# Antibody Fv design against a DUF1292 domain-containing protein

The starting design is an antibody Fv set against a DUF1292 domain-containing protein from Bacillales, with its heavy chain reaching the target's strands and both chains meeting an acidic helix. All structures and outcomes here are computed by a prediction model, and real binding may differ.

Target sequence: MSIPLELDGAKVLKYTKNDTTKQLSLMVFEEEDGSTNEVPITALAIAQYDKDDRYYLFLCDQDWEVQNDYLLDSIEECISFAEDFGIFNEDWSER

Starting design: VH: QVQLVQSGAEVRKPGASVKVSCKASGDISRNNAISWVRQAPGQGLEWMGSIMMMFGVTAYAQKFQGRVTITADESTSTAYMELSSLRSEDTAIYYCARRDFDLNGMDSWGKGTLVTVSS VL: DIQMTQSPSTLSASIGDRVTITCRASEGVLSLVAWYQQKPGKAPKLLIYKAGNLASGAPSRFSGSGSGTDFTLTISSLQPDDFATYYCQQSYSKPLTFGGGTKLEIK

Structure prediction before any mutation:
Amino acid sequence: MSIPLELDGAKVLKYTKNDTTKQLSLMVFEEEDGSTNEVPITALAIAQYDKDDRYYLFLCDQDWEVQNDYLLDSIEECISFAEDFGIFNEDWSER
Amino acid sequence: QVQLVQSGAEVRKPGASVKVSCKASGDISRNNAISWVRQAPGQGLEWMGSIMMMFGVTAYAQKFQGRVTITADESTSTAYMELSSLRSEDTAIYYCARRDFDLNGMDSWGKGTLVTVSS
Amino acid sequence: DIQMTQSPSTLSASIGDRVTITCRASEGVLSLVAWYQQKPGKAPKLLIYKAGNLASGAPSRFSGSGSGTDFTLTISSLQPDDFATYYCQQSYSKPLTFGGGTKLEIK
């Protein structure tokens, strides 16, 4: 599955394989009627907005839709933080 | 802030398992992980692993891989650490601590749970 | 695993002294080092995060510095409440690892 050039308007710098058979985590959202909606997270990406000197770590679903994010000071910190999701240095691809 | 309340002291024989609980007094956010850190008598601190409760994602120190299982019940804001195949050298105080990712530090700690492993 | 070598292991000092404790990482850890204070029978308490930032509720006499591999914790004027064991900890790479500790004793 090809990653878009941008995610949520930010330029993608690094990304992981988006493997729909391997779930990194599960996002749970509460709907207006009180029911819940579960969205598997299957990939991570590191992206940067134009004119921003910080970096987003994006948590993406199988369609590369951003479901959650973290804002960090450097690419190295994004890579460090991704270890909490079982993503290690060798899992990253350059754009 | 967050208060972490741990279950009481445990005594076990070698080969048994123990499960320690850690209840958070408030919501644990996506910026937090609950970590488990142990301290043997007179010794330093040793990180065992963690769970991001919101995501259900765990990480383990390789030393404990296969013997430790960290779980959580988000509805009760409670994390659990289960250590199996206990040995006498597992006698320690087991702490849970909240790691805050903005700080990259453990800013709230439980009072610890003494686990004693003796024949 | 990244080893954190802390020194000295024991330090004796008097009230009012300036105290410095050091920690060296076996690999670069950026500035992702925290310092904790632990008193006997108590859980550790966060003092410094990201090498140089004072934690909420920590006294201003505590400061930290360093990046890469070499880190210091400084107490500018030692108070009676500061006699405890201090630990550094890196959070750059899993497993998270602590230094061996520095026991600060009254002289």

Numbering is sequential along each chain. Binder residues are marked heavy or light; all others are the target's.

Heavy R30 lies along N68, D69 and Y70. Heavy M52, F55 and V57 gather around F85, with heavy F55 also reaching S25, M27 and L59. Along the helix, heavy F101 meets F81, heavy R99 and light K94 pair with D84, and light L30 and Y92 cover E76, E77 and S80. Each round is built on, and compared with, the best design so far.

Round 1. The mutations are R to Y at heavy position 30 and Y to S at light position 92. The arginine hydrogen-bonds to N68 and the D69 backbone; the old tyrosine rests against S80. This variant is predicted to bind less strongly. Both positions keep only their backbone hydrogen bonds, and the lost side-chain contacts may outweigh new salt bridges from light K50 to D73 and E77.

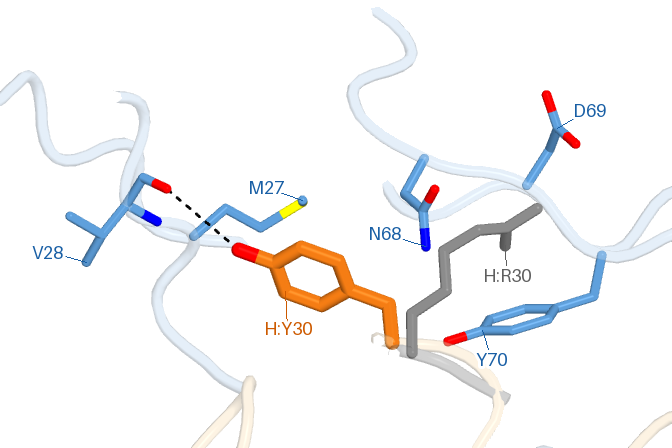
Heavy R to Y at position 30 near target N68, D69 and Y70, with the old side chain gray, the new one orange and target residues blue. Dashes in these pictures mark polar contacts in a single prediction; some don't hold up in repeat predictions, and the text doesn't count them.

Round 2. R to N at heavy position 99 replaces a salt-bridge partner of D84, and L to R at light position 30 replaces a leucine touching E76 and E77. From what the model says, the pair likely diminishes binding greatly. No reliable pose emerges, so contacts cannot explain the drop.

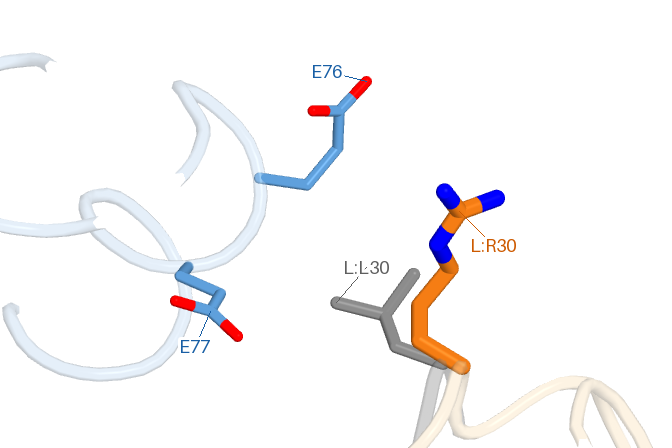
Light L to R at position 30, overlaid on the earlier pose, near target E76 and E77.

Round 3. R to L at heavy position 30, the contact for N68 and D69, comes with F to Y at heavy position 101, which lies against F81 and D84. The combination is likely a setback. The tyrosine adds a hydrogen bond to D84, and the leucine touches M27 and N68. The arginine's side-chain hydrogen bonds and light K94's bond to E83 disappear, which may cost more.

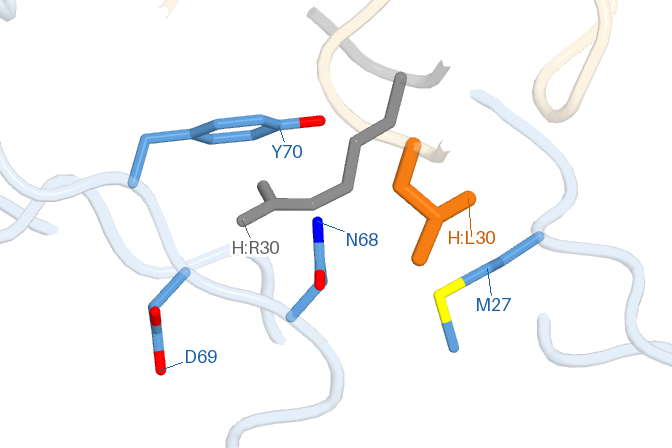
Heavy R to L at position 30 near target M27, N68, D69 and Y70.

Round 4. R to L at heavy position 30, beside N68, is now paired with M to E at heavy position 52, which touches F85. The modelled effect is much worse binding. There is no dependable pose. Since round 3 keeps one with the same leucine, suspicion falls on the glutamate, a negative charge beside an aromatic ring and D84.

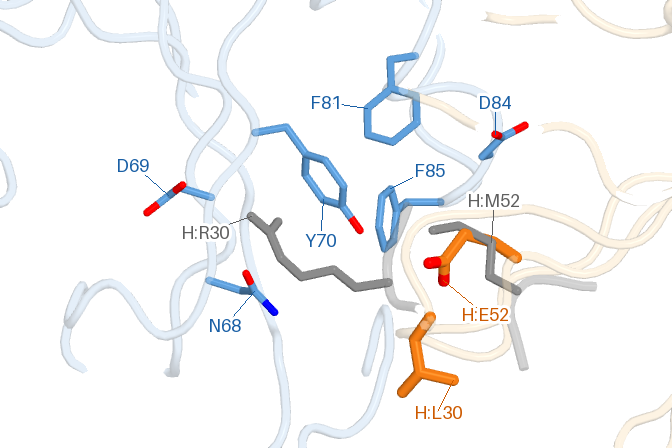
Heavy R to L at position 30 and M to E at position 52, overlaid on the earlier pose, near target N68 to Y70, F81, D84 and F85.

Round 5. F to Q at heavy position 101 removes the ring against F81 and D84, while L to F at light position 32 enlarges a residue that only grazes E77 and S80. What this produces is far weaker predicted binding. The model cannot place the variant reliably. Glutamine may be too polar for F81, or the new ring may crowd the helix.

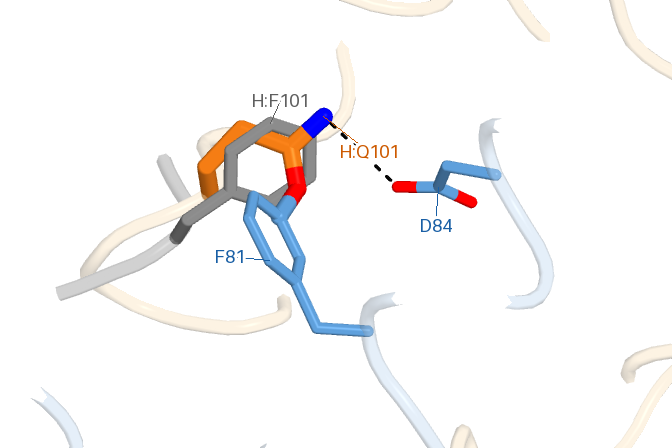
Heavy F to Q at position 101 near target F81 and D84.

Round 6. The mutations are N to F at heavy position 104, which has no stable contact, and S to H at light position 93, which just brushes E83. This variant is predicted to bind more strongly, and both mutations carry forward. The phenylalanine lies against E77, and the histidine touches and hydrogen-bonds to E83. Light K50 also pairs with D73 and E77, and heavy M52 reaches F81. The gain plausibly comes from putting two underused positions to work on the helix.

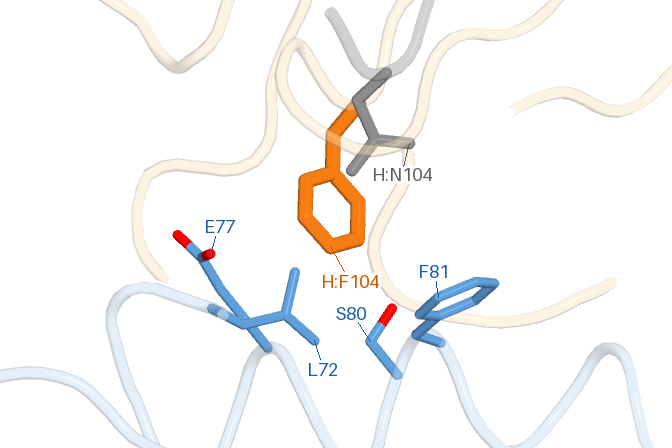
Heavy N to F at position 104 near target L72, E77, S80 and F81.

Round 7. F to M at heavy position 101, against F81 and D84, accompanies L to K at light position 32, now against E77. According to the model, binding likely diminishes sharply. The methionine extends to F85 and the lysine hydrogen-bonds to S80, but the Fv shifts and heavy R30 loses N68 and the D69 backbone. The local gains seem to come at the expense of the overall fit.

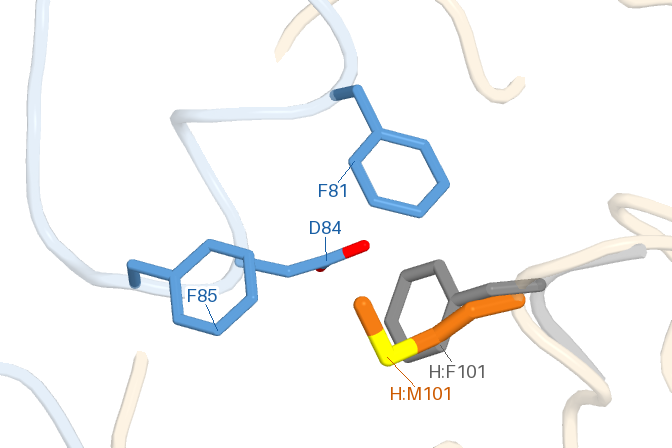
Heavy F to M at position 101, with the old binder overlaid on the new pose, near target F81, D84 and F85.

Round 8. R to Q at heavy position 30 changes a residue that by now also forms a salt bridge with D69. K to I at light position 50 changes the partner of D73 and E77. This is likely a setback. Glutamine keeps N68 and Y70 but loses D69, and isoleucine makes no lasting contact. Giving up positive charges beside these acidic residues is a plausible cause.

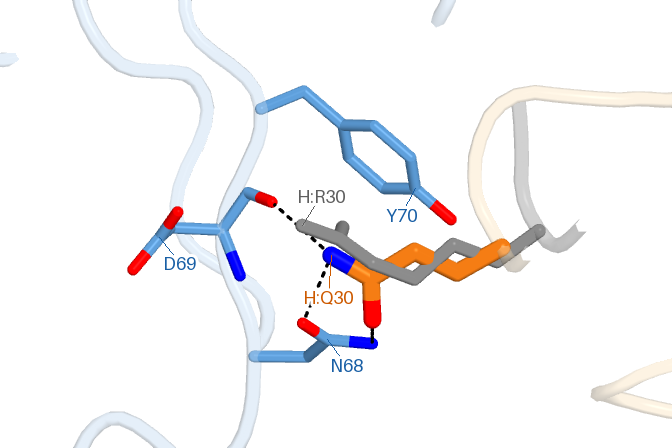
Heavy R to Q at position 30 near target N68, D69 and Y70.

Round 9. Consider R to K at heavy position 99, paired with D84, and F to R at heavy position 104, resting on E77. In the model they leave binding about the same, and neither is kept. The lysine loses D84, while the new arginine hydrogen-bonds to S80 and heavy F101 reaches L72. Gains may offset losses, and heavy R99's salt bridge appears dispensable here.

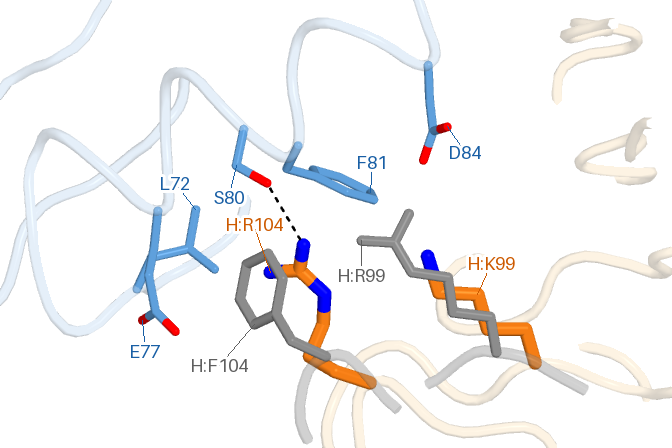
Heavy F to R at position 104 and R to K at position 99 near target E77, S80, F81 and D84.

Round 10. F to V at heavy position 104 and L to W at light position 32 both replace residues touching E77. The expected result is weaker binding. Tryptophan reaches E77 and S80, but valine loses touch with the target and light K50's salt bridges vanish. Valine may be too short, and the bulky ring may disturb the lysine.

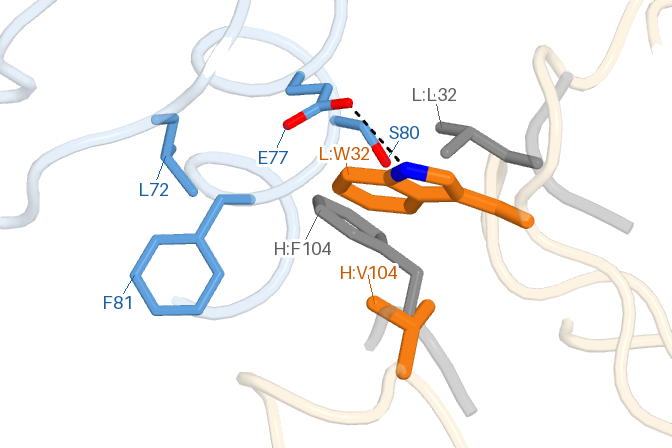
Light L to W at position 32 and heavy F to V at position 104 near target E77, S80 and F81.

Round 11. F to I at heavy position 101, next to F81 and D84, is tried with L to K at light position 32, next to E77. This variant is expected to bind less strongly. Isoleucine reaches F85 and lysine bonds to S80, but the Fv shifts as in round 7, pulling heavy R30 off N68. Both rounds add this lysine and remove the ring, so either could be responsible.

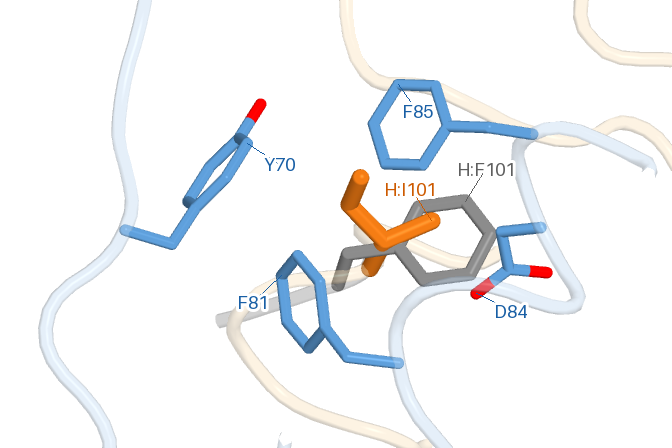
Heavy F to I at position 101, with the old binder overlaid on the new pose, near target Y70, F81, D84 and F85.

Round 12. V to N at heavy position 57, touching S25 and F85, comes with F to Y at heavy position 104, touching E77. From what the model says, they likely have little effect on binding, and neither is retained. Asparagine hydrogen-bonds to S25 and the L24 backbone, and tyrosine to E77. Lost contacts, including heavy R30's salt bridge with D69 and heavy M52's hold on F81, may cancel the benefit.

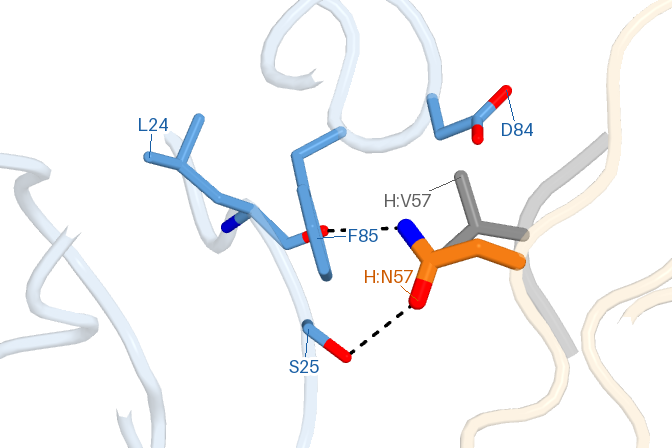
Heavy V to N at position 57 near target L24, S25 and F85.

Round 13. M to L at heavy position 52 replaces a residue against F81, D84 and F85. K to R at light position 94 replaces one bonded to E83 and D84. The pair is likely an improvement and joins the best design so far. Leucine stays against D84 and F85. Arginine keeps the lysine's bonds, leans on E83 and hydrogen-bonds to the S80 backbone. Its broader charged group may help, as may new contacts from heavy N31 to Y70, although heavy R30 lets go of N68.

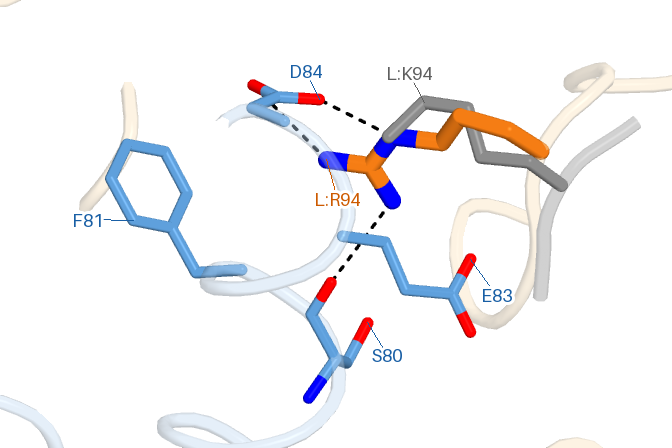
Light K to R at position 94 near target S80, E83 and D84.

Round 14. Consider L to F at light position 32, against E77, and Y to K at light position 92, against S80. Together they are predicted to worsen binding. Phenylalanine spreads over E76, E77 and S80, but lysine keeps only the backbone bond to S80, and heavy F55 loses F85. As in round 1, removing the tyrosine's ring may hurt.

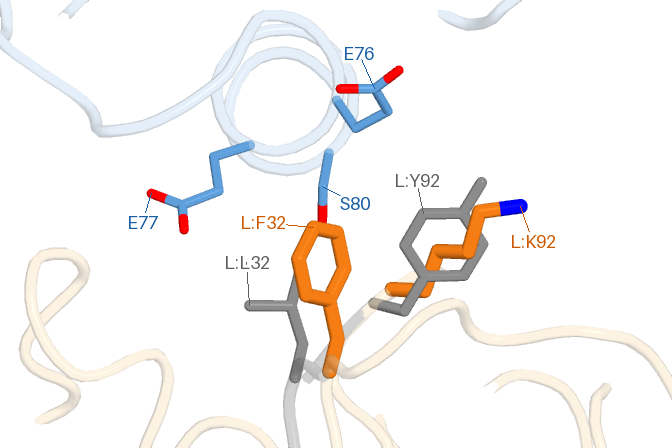
Light L to F at position 32 and Y to K at position 92 near target E76, E77 and S80.

Round 15. V to N at heavy position 57, beside S25 and F85, is combined with L to A at light position 30, beside E76. What this produces is tighter predicted binding, and both mutations carry forward. Asparagine again bonds to L24 and S25, alanine still touches E76, and heavy R30 regains N68 and the D69 backbone. The asparagine brings no net gain in round 12, so the benefit may depend on the alanine or on other differences between those designs.

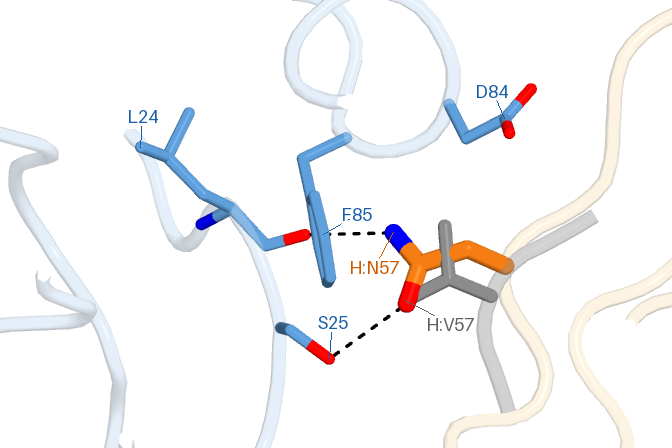
Heavy V to N at position 57 near target L24, S25, D84 and F85.

Round 16. The mutations are R to I at heavy position 30, lying along N68 to Y70, and R to L at light position 94, now engaging only E83. This variant is predicted to bind about as strongly and is not kept. Isoleucine retains only Y70, while leucine keeps the backbone bond to E83 and touches D84. New contacts from heavy N31 and F55 to Y70 may compensate, so neither arginine looks essential here.

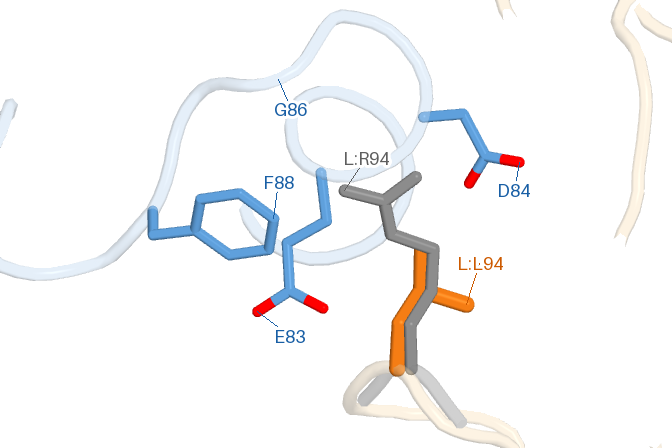
Light R to L at position 94 near target E83 and D84.

The best design overall is that of round 15, with a confidently modelled interface and far stronger predicted binding than the start. It carries heavy L52, N57 and F104, and light A30, H93 and R94.

Final design: VH: QVQLVQSGAEVRKPGASVKVSCKASGDISRNNAISWVRQAPGQGLEWMGSILMMFGNTAYAQKFQGRVTITADESTSTAYMELSSLRSEDTAIYYCARRDFDLFGMDSWGKGTLVTVSS VL: DIQMTQSPSTLSASIGDRVTITCRASEGVASLVAWYQQKPGKAPKLLIYKAGNLASGAPSRFSGSGSGTDFTLTISSLQPDDFATYYCQQSYHRPLTFGGGTKLEIK

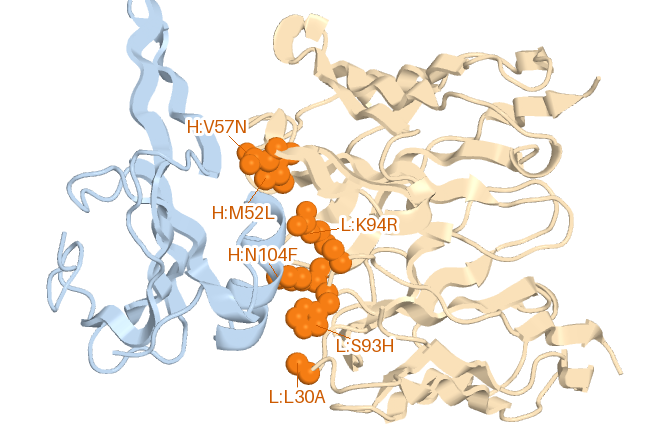
The final complex, with the target pale blue, the binder pale orange and side chains that differ from the start as orange spheres.

The predictions favor a binder that covers the target's hydrophobic patch and lines its acidic helix, though paired mutations leave individual contributions uncertain. The patch formed by M27, L59, F81 and F85 suits phenylalanines at heavy 55 and 101 and leucine at heavy 52. At the strand edges, heavy N57 supplies hydrogen bonds to L24 and S25, and heavy R30 to N68, D69 and Y70, though isoleucine is tolerated there in one pairing.

Along the helix, the favored design has a large side chain at heavy 104, lysine at light 50 for D73 and E77, tyrosine at light 92 over S80, and histidine at light 93 and arginine at light 94 beside E83. Alanine suffices at light 30. The predictions argue against negative charge at heavy 52, replacing heavy F101 or light Y92, and putting an aromatic residue or lysine at light 32. They also give no support to adding positive charge indiscriminately, however acidic the target is.